Researcher: The target is a STAS domain-containing protein from Phycisphaerae: MTSHPFDQNMDQAIESTTFGDVSIVGFQTGSLLDESLVRALESTALNAAVTVDRPKLIVDFEGVVHLTSAALGALLTIRREVEGRQGILILASLSPAIDEVFDIACLRPVFAFAANRSAAIDLCQA

The starting design is a 76-residue minibinder: SRRRAFEEYKDAGVRLFLRDVVPPGEREEAYDRLFRFLADASIADLIEFFEVAKEFSPHPEEIQNLIDGLRELERQ

Folding the sequences together gives this model.
């Protein structure tokens, strides 16, 4: 999505919203999850998680095209905080390329996954 | 040597992690893939990875010793 009069500022790379008691963090299409975006993801997700007991958090990877070991580290930090508060963390909308990173890293059993945002919301309510 | 210590901690930690999250028959292939994936990982990234390994380990003290060693190398 290109920047135009009715769009958000072009420098905004992390998007967050809510659905009931579920917090959802997403990205602009084509995101590479470079160092600054990884830091923004971690900060945004942790802020959402620490505001409630038993947080329900979805990280929606729709449009993300690359994932590094630094990004996995940030997700592990987020997971530790969310699960330490007896919450739920769901990773949603992984492309096949991004999904493969979790397989290579042997982290598939460590996280919960959903095919898309809607499915992730359903998992948070089960 | 710091580099030799770093590589020894990485190797030991990766093996302990895989012991606890990968079925026995799949560990050698998983080791090759994961070790290559972590070739350029920072000490900080490895520590986060090994904090997860502690969660799955029946002997978290073994992994904590490796984390402590990595933190010492990071301070040097």
């Amino acid at each position: 999505m290109t920047s135009h009069p009715f769009d958000q500022n072009m420098d905004q790379a992390i998007e967050s919203t809510t659905f009931g008691d579920v917090s959802i963090v997403g990205f602009q299409t084509g995101s590479l999850l470079d160092e600054s975006l990884v830091r923004a993801l971690e900060s945004t997700a942790l802020n959402a998680a620490v505001t409630v007991d038993r947080p329900k958090l979805i990280v929606d990877f729709e449009g993300v095209v690359h994932l590094t070991s630094a990004a996995l580290g940030a997700l592990l930090t987020i997971r530790r905080e969310v699960e330490g508060r007896q919450g739920i963390l769901i990773l949603a909308s992984l492309s096949p390329a991004i999904d493969e990173v979790f397989d290579i890293a042997c982290l598939r059993p460590v996280f919960a996954f959903a095919a898309n945002r809607s499915a992730a919301i359903d998992l948070c309510q089960a | 040597s710091r580099r030799r210590a770093f590589e020894e901690y990485k190797d030991a930690g990766v093996r302990l992690f895989l012991r606890d999250v990968v079925p026995p028959g799949e560990r050698e292939e998983a080791y090759d893939r994961l070790f290559r994936f972590l070739a350029d990982a920072s000490i900080a990234d490895l520590i986060e990875f090994f904090e997860v390994a502690k969660e799955f380990s029946p002997h978290p003290e073994e992994i904590q010793n490796l984390i402590d060693g990595l933190r010492e190398l990071e301070r040097q």

Where do they meet?

Modeller: All the structures and outcomes here are computed predictions, untested by experiment. The binder covers a mostly helical, hydrophobic patch. From its helix 2, F37 rests on target S69, L72, V101 and I104, and L34 on A105. From helix 3, F49, V52 and F56 cover target L76, L107 and V110, while binder L18 and V22 meet the target's loop residue C106. Binder R33, E48 and E55 form salt bridges with target D103, R80 and R79, respectively.

Researcher: What does A41G+F49N+E51K do?

Modeller: It scores below the starting design, which remains the incumbent. Binder F49 lay against target L107, while A41 and E51 only grazed the target. The variant has no reliable placement, so its contacts are unknown. Putting polar asparagine beside a leucine is a plausible cost, though the three changes are not separated.

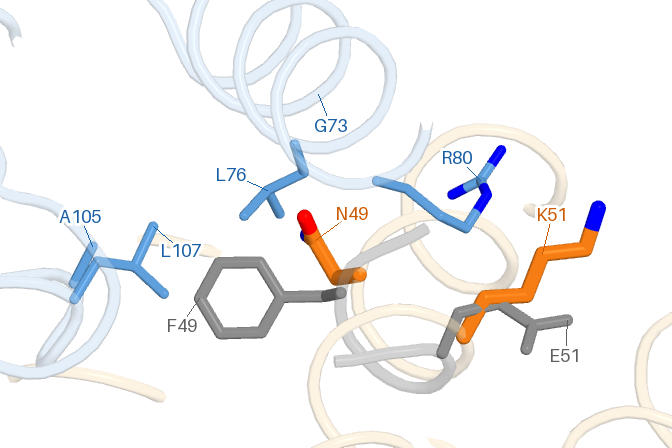
F49N+E51K overlaid on the earlier pose near target L76, R80 and L107, with old side chains gray, new ones orange and target residues blue. Each close-up shows one of several predicted models, with close polar atoms joined by dashes; some don't hold up in repeat predictions, and the text doesn't count them.

Researcher: And D45A?

Modeller: The calculation favors it, and it becomes the incumbent. On binder helix 3, aspartate brushed target S69 and A70; alanine brushes only S69. Such light contacts explain little, but alanine suits a helix and may spare the cost of partly burying a charge.

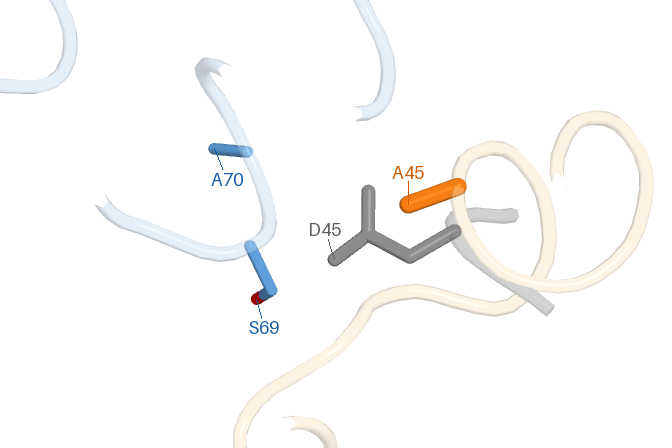
D45A beside target S69 and A70.

Researcher: How does L38K+V52F fare?

Modeller: It scores far below the incumbent. Binder V52 sat against target L76 and V110, and L38 skimmed S69; the new complex cannot be placed with confidence. Phenylalanine may be too large for the valine's space, or lysine may unsettle helix 2.

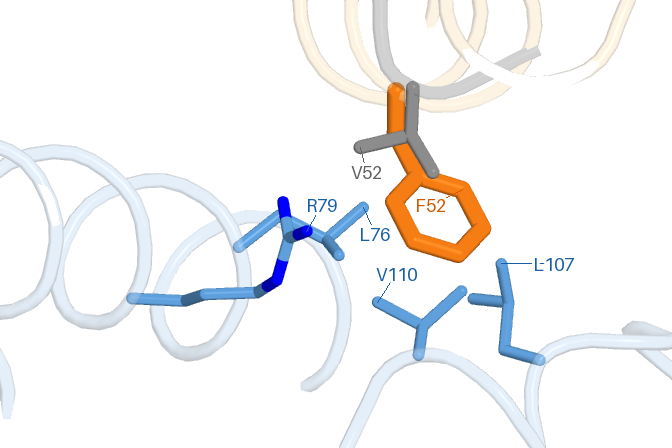
V52F on the earlier pose, among target L76, R79, L107 and V110.

Researcher: What about A45K+E48R?

Modeller: That step is strongly disfavored. Binder E48 paired with target R80, and arginine would turn that attraction into repulsion, while K45 adds bulk and another positive charge near target S69. This is inference, since no dependable pose emerges.

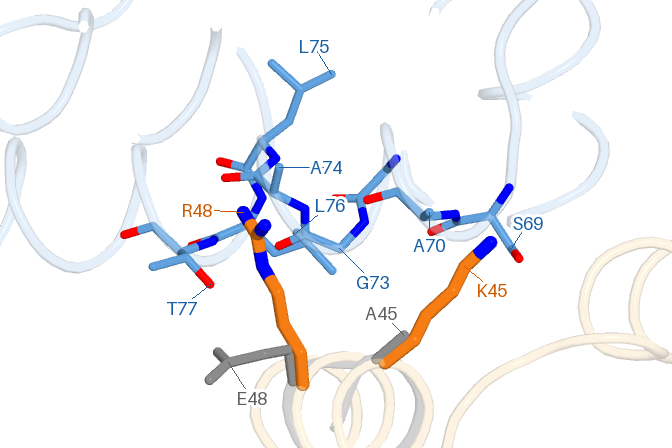
A45K+E48R on the earlier pose, along target S69, G73, L76 and T77.

Researcher: What happens with F37T+A41Y+F56I?

Modeller: It falls far below the incumbent, with its docking uncertain. Binder F37 spanned target T68, S69, L72, V101 and I104, a surface that small threonine is unlikely to cover. A large tyrosine in the binder loop near target S69, or losing the ring against target V110, could also contribute.

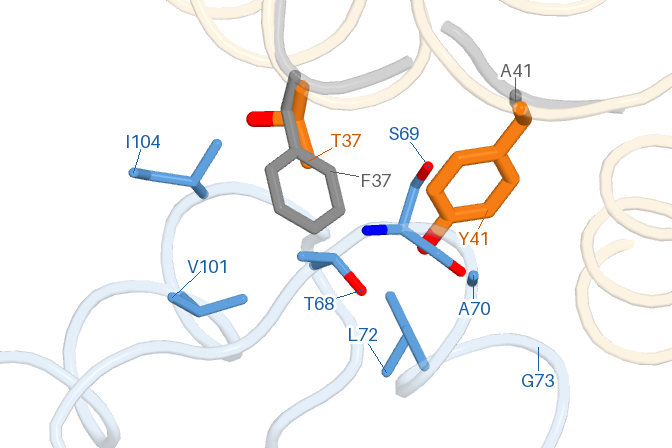
F37T+A41Y on the earlier pose, facing target S69, L72, V101 and I104.

Researcher: And L34V+L38K+F56H?

Modeller: The calculation strongly disfavors it and finds no convincing arrangement. Binder L34 touched target A105, L38 lay at the edge of S69, and F56 met V110. The replacements are shorter or more polar, so I suspect lost hydrophobic packing, without knowing which change matters most.

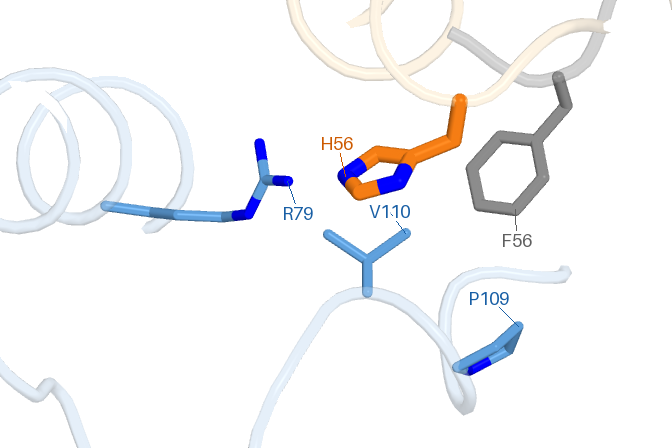
F56H on the earlier pose, near target R79, P109 and V110.

Researcher: Where does L34I+F49W land?

Modeller: Below the incumbent. Binder F49 fitted among target L76, A105 and L107, with L34 also on A105. The new contacts are unresolved, but tryptophan may crowd that space, and isoleucine branches closer to the backbone than leucine. Staying hydrophobic is apparently not enough.

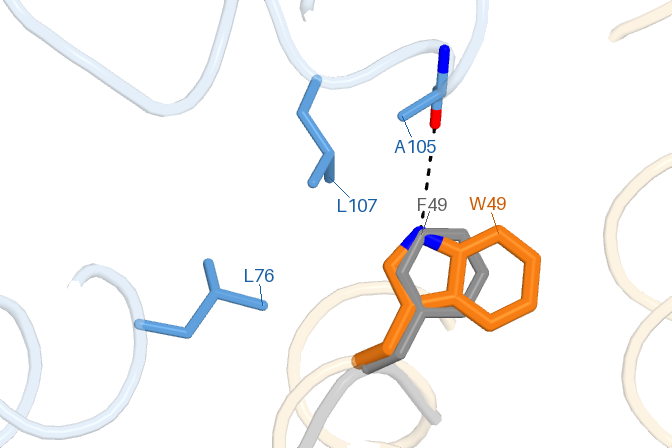
F49W among target L76, A105 and L107.

Researcher: What comes of F17Y+A45D+H59S?

Modeller: It is disfavored. On binder helix 1, tyrosine keeps phenylalanine's contact with target C106 and adds a hydrogen bond to its backbone. D45 grazes target S69, A70 and G73, and binder loop position 59 has no lasting contact either way. A45D undoes an earlier gain, which may outweigh anything the new bond offers.

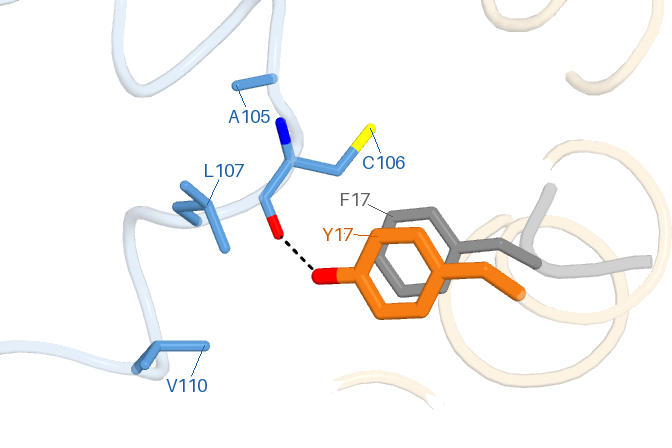
F17Y beside target A105, C106, L107 and V110.

Researcher: How about F37L+E48K?

Modeller: It scores far below the incumbent and lacks a trustworthy pose. Leucine offers less surface than the ring that covered target L72, V101 and I104, and lysine puts a positive charge where glutamate paired with target R80. Either could account for the drop.

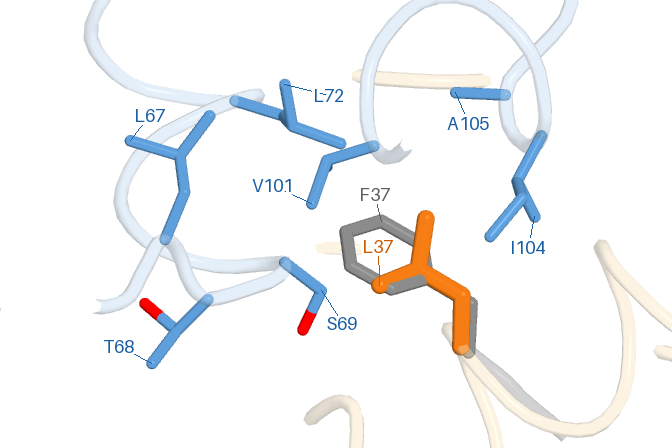
F37L facing target T68, S69, L72, V101 and I104.

Researcher: And E55F alone?

Modeller: It is strongly disfavored. Binder E55, on helix 3, formed a salt bridge with target R79, which phenylalanine cannot do, and the variant has no well-defined placement. This single change shows that the position matters, most likely through that charge pair.

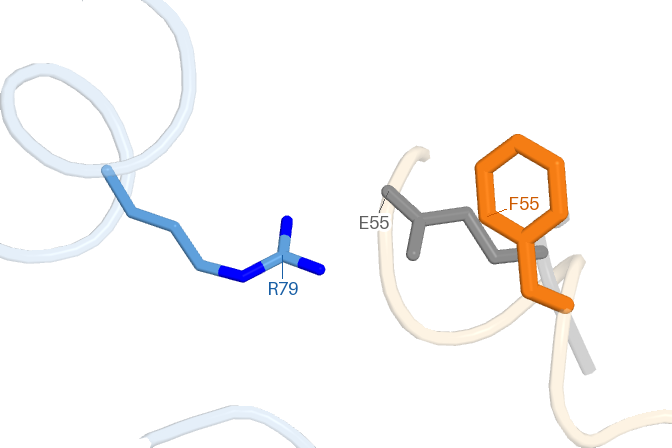
E55F beside target R79.

Researcher: What does L18D+A41V give?

Modeller: A design far below the incumbent. Binder L18 only skimmed target C106, as A41 did S69, and the new contacts cannot be assigned. The old ones hardly explain so large a loss; perhaps aspartate disrupts the packing of helix 1, or valine strains the loop.

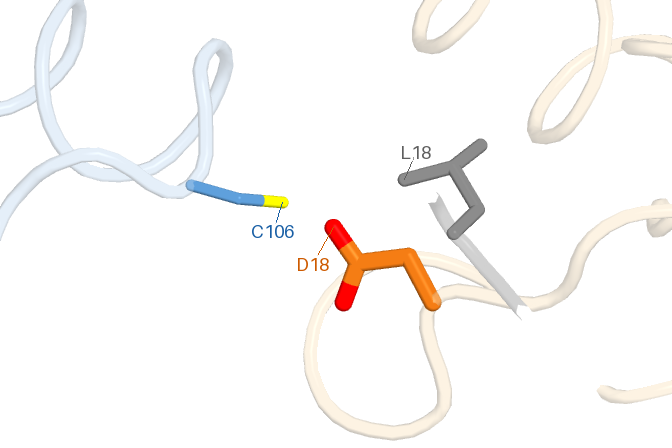
L18D on the earlier pose, near target C106.

Researcher: What about E51R+H59A?

Modeller: It scores far above the incumbent and replaces it. Binder E51 had no persistent target contact, whereas R51 lies against target R80, despite their like charges. Arginines can stack their flat guanidinium groups, which may be what helps here. Position 59 stays off the target, but alanine could influence the binder's loop, so the credit belongs to the pair.

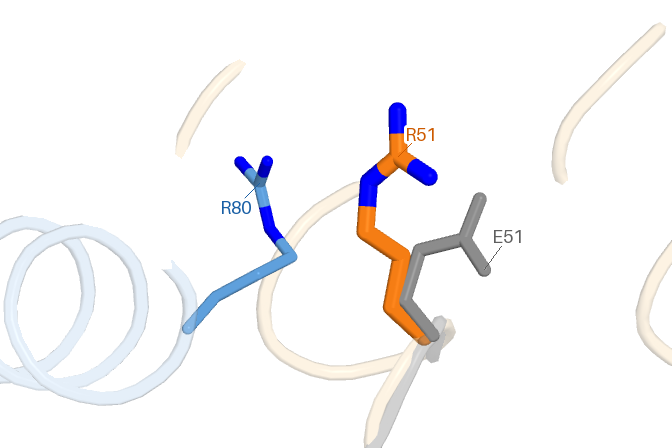
E51R beside target R80.

Researcher: How does A12R+Y31F+F56R compare?

Modeller: The calculation favors it, and all three changes carry forward. Binder F56 rested on target V110; R56 instead hydrogen-bonds to the backbone of target C106. Arginine's long reach and hydrogen-bond donors plausibly suit a loop carbonyl. Binder positions 12 and 31, on helices 1 and 2, hold no stable target contact before or after, though they may contribute through the fold.

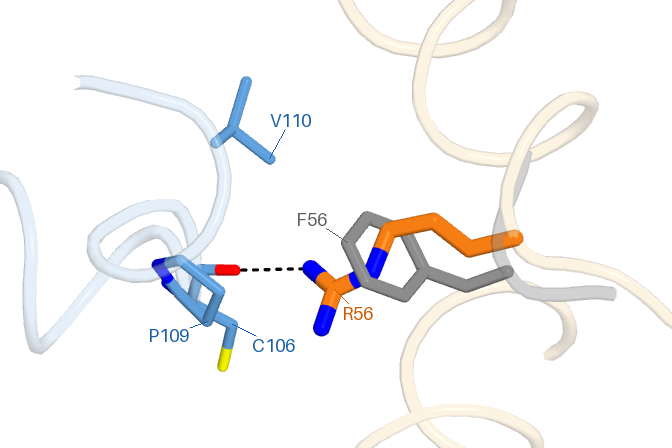
F56R near target C106, P109 and V110.

Researcher: And L34I+V52I?

Modeller: That step scores far below the incumbent. Binder I34 keeps target A105 and adds C106, while I52 meets the same L76, L107 and V110 as valine did. Elsewhere, binder R33 loses its salt bridge to target E100, R56 loses its backbone bond, and V21 leaves target C106, although binder F17 and V22 gain contacts. The altered shapes may nudge the binder out of register.

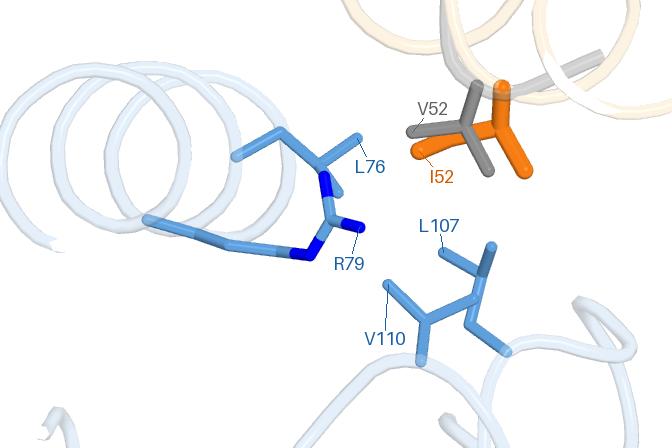
V52I among target L76, R79, L107 and V110.

Researcher: What is the effect of E8S+G13A?

Modeller: It is heavily disfavored. Neither helix 1 position engages the target, before or after, yet binder V21 and R56 both lose their hold on target C106. The effect looks indirect, perhaps a shift in how the binder's helices pack.

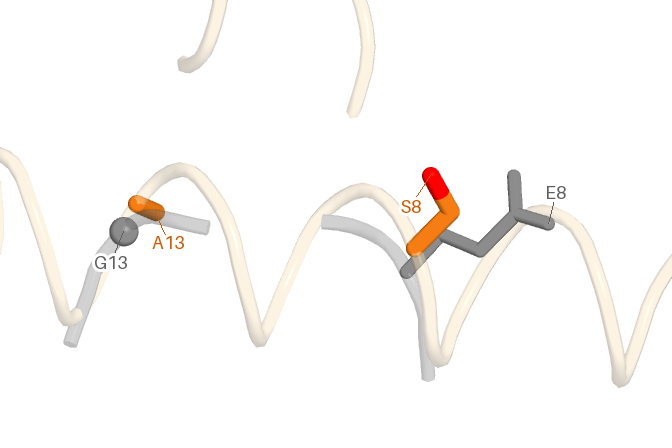
E8S+G13A, with no target residue close enough to draw.

Researcher: And L34V by itself?

Modeller: It comes out far below the incumbent. Valine still touches target A105, but binder R33 loses target E100 and I104, and V21 loses C106. New contacts from binder F17, V22 and F37 evidently do not compensate. Every step with valine or isoleucine at 34 is disfavored, suggesting that branching next to the backbone fits poorly here, although only valine is isolated.

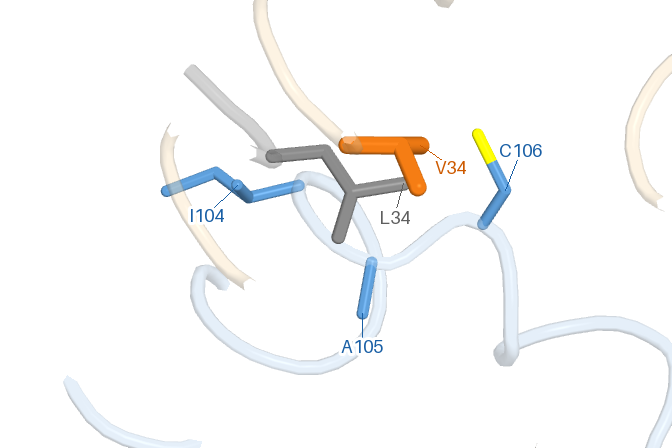
L34V beside target I104, A105 and C106.

Researcher: What does F17Y+G69A do?

Modeller: It scores above the incumbent and takes its place. Binder Y17 retains the ring's contact with target C106 and adds hydrogen bonds to the backbone of A105 and C106, which phenylalanine, lacking a hydroxyl, cannot offer. Binder position 69 stays clear of the target, but alanine may steady helix 4. F17Y also appears in a disfavored step with different partners, so its own share is uncertain.

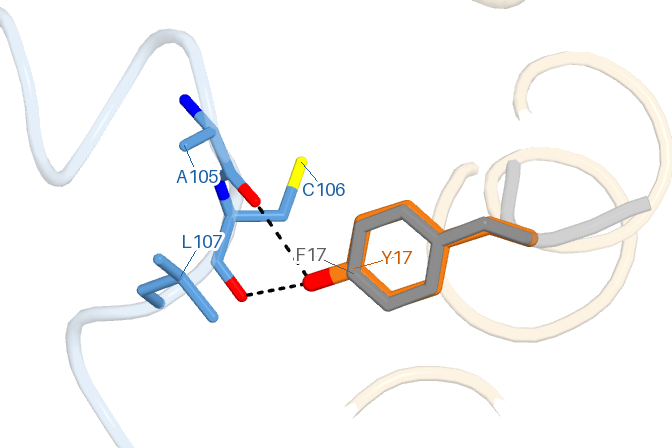
F17Y beside target A105, C106 and L107.

Researcher: Which design is best overall?

Modeller: The one carrying A12R+F17Y+Y31F+D45A+E51R+F56R+H59A+G69A. It scores far above the start, and its interface is confidently predicted. Its sequence is: SRRRAFEEYKDRGVRLYLRDVVPPGEREEAFDRLFRFLADASIAALIEFFRVAKERSPAPEEIQNLIDALRELERQ

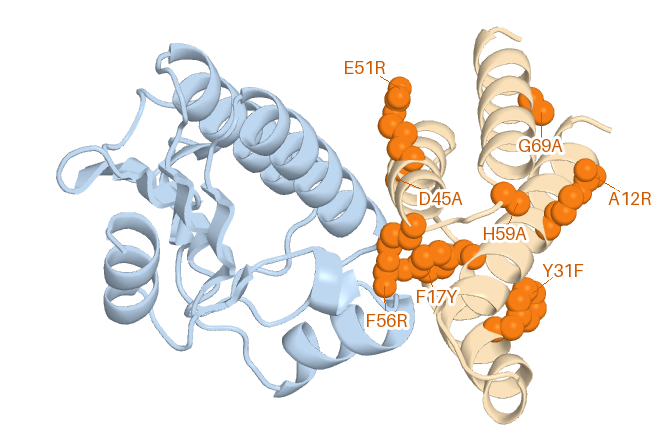
The whole final complex, with the target pale blue, the binder pale orange and side chains that differ from the start as orange spheres.

Researcher: So what does this target want from a binder?

Modeller: The predictions favor a closely fitted hydrophobic center: binder F37 over target L72 and V101, L34 on I104 and A105, F49 on L76 and L107, and compact V52 on L76 and V110. Around it they favor complementary charges, with binder E48 and E55 facing target R80 and R79, and binder R33 facing target E100.

They also favor alanine over aspartate at binder position 45. Binder R51 against target R80, and Y17 and R56 bonding to the target backbone around C106, all belong to favored steps, though each arrives with other changes.

The clearest things to avoid are valine at 34 and phenylalanine in place of E55. Combined changes also warn against a positive charge at 48, smaller side chains at 37, larger ones at 52, and polar or oversized ones at 49. Even positions away from the target deserve care, since changes there can cost predicted contacts at the interface.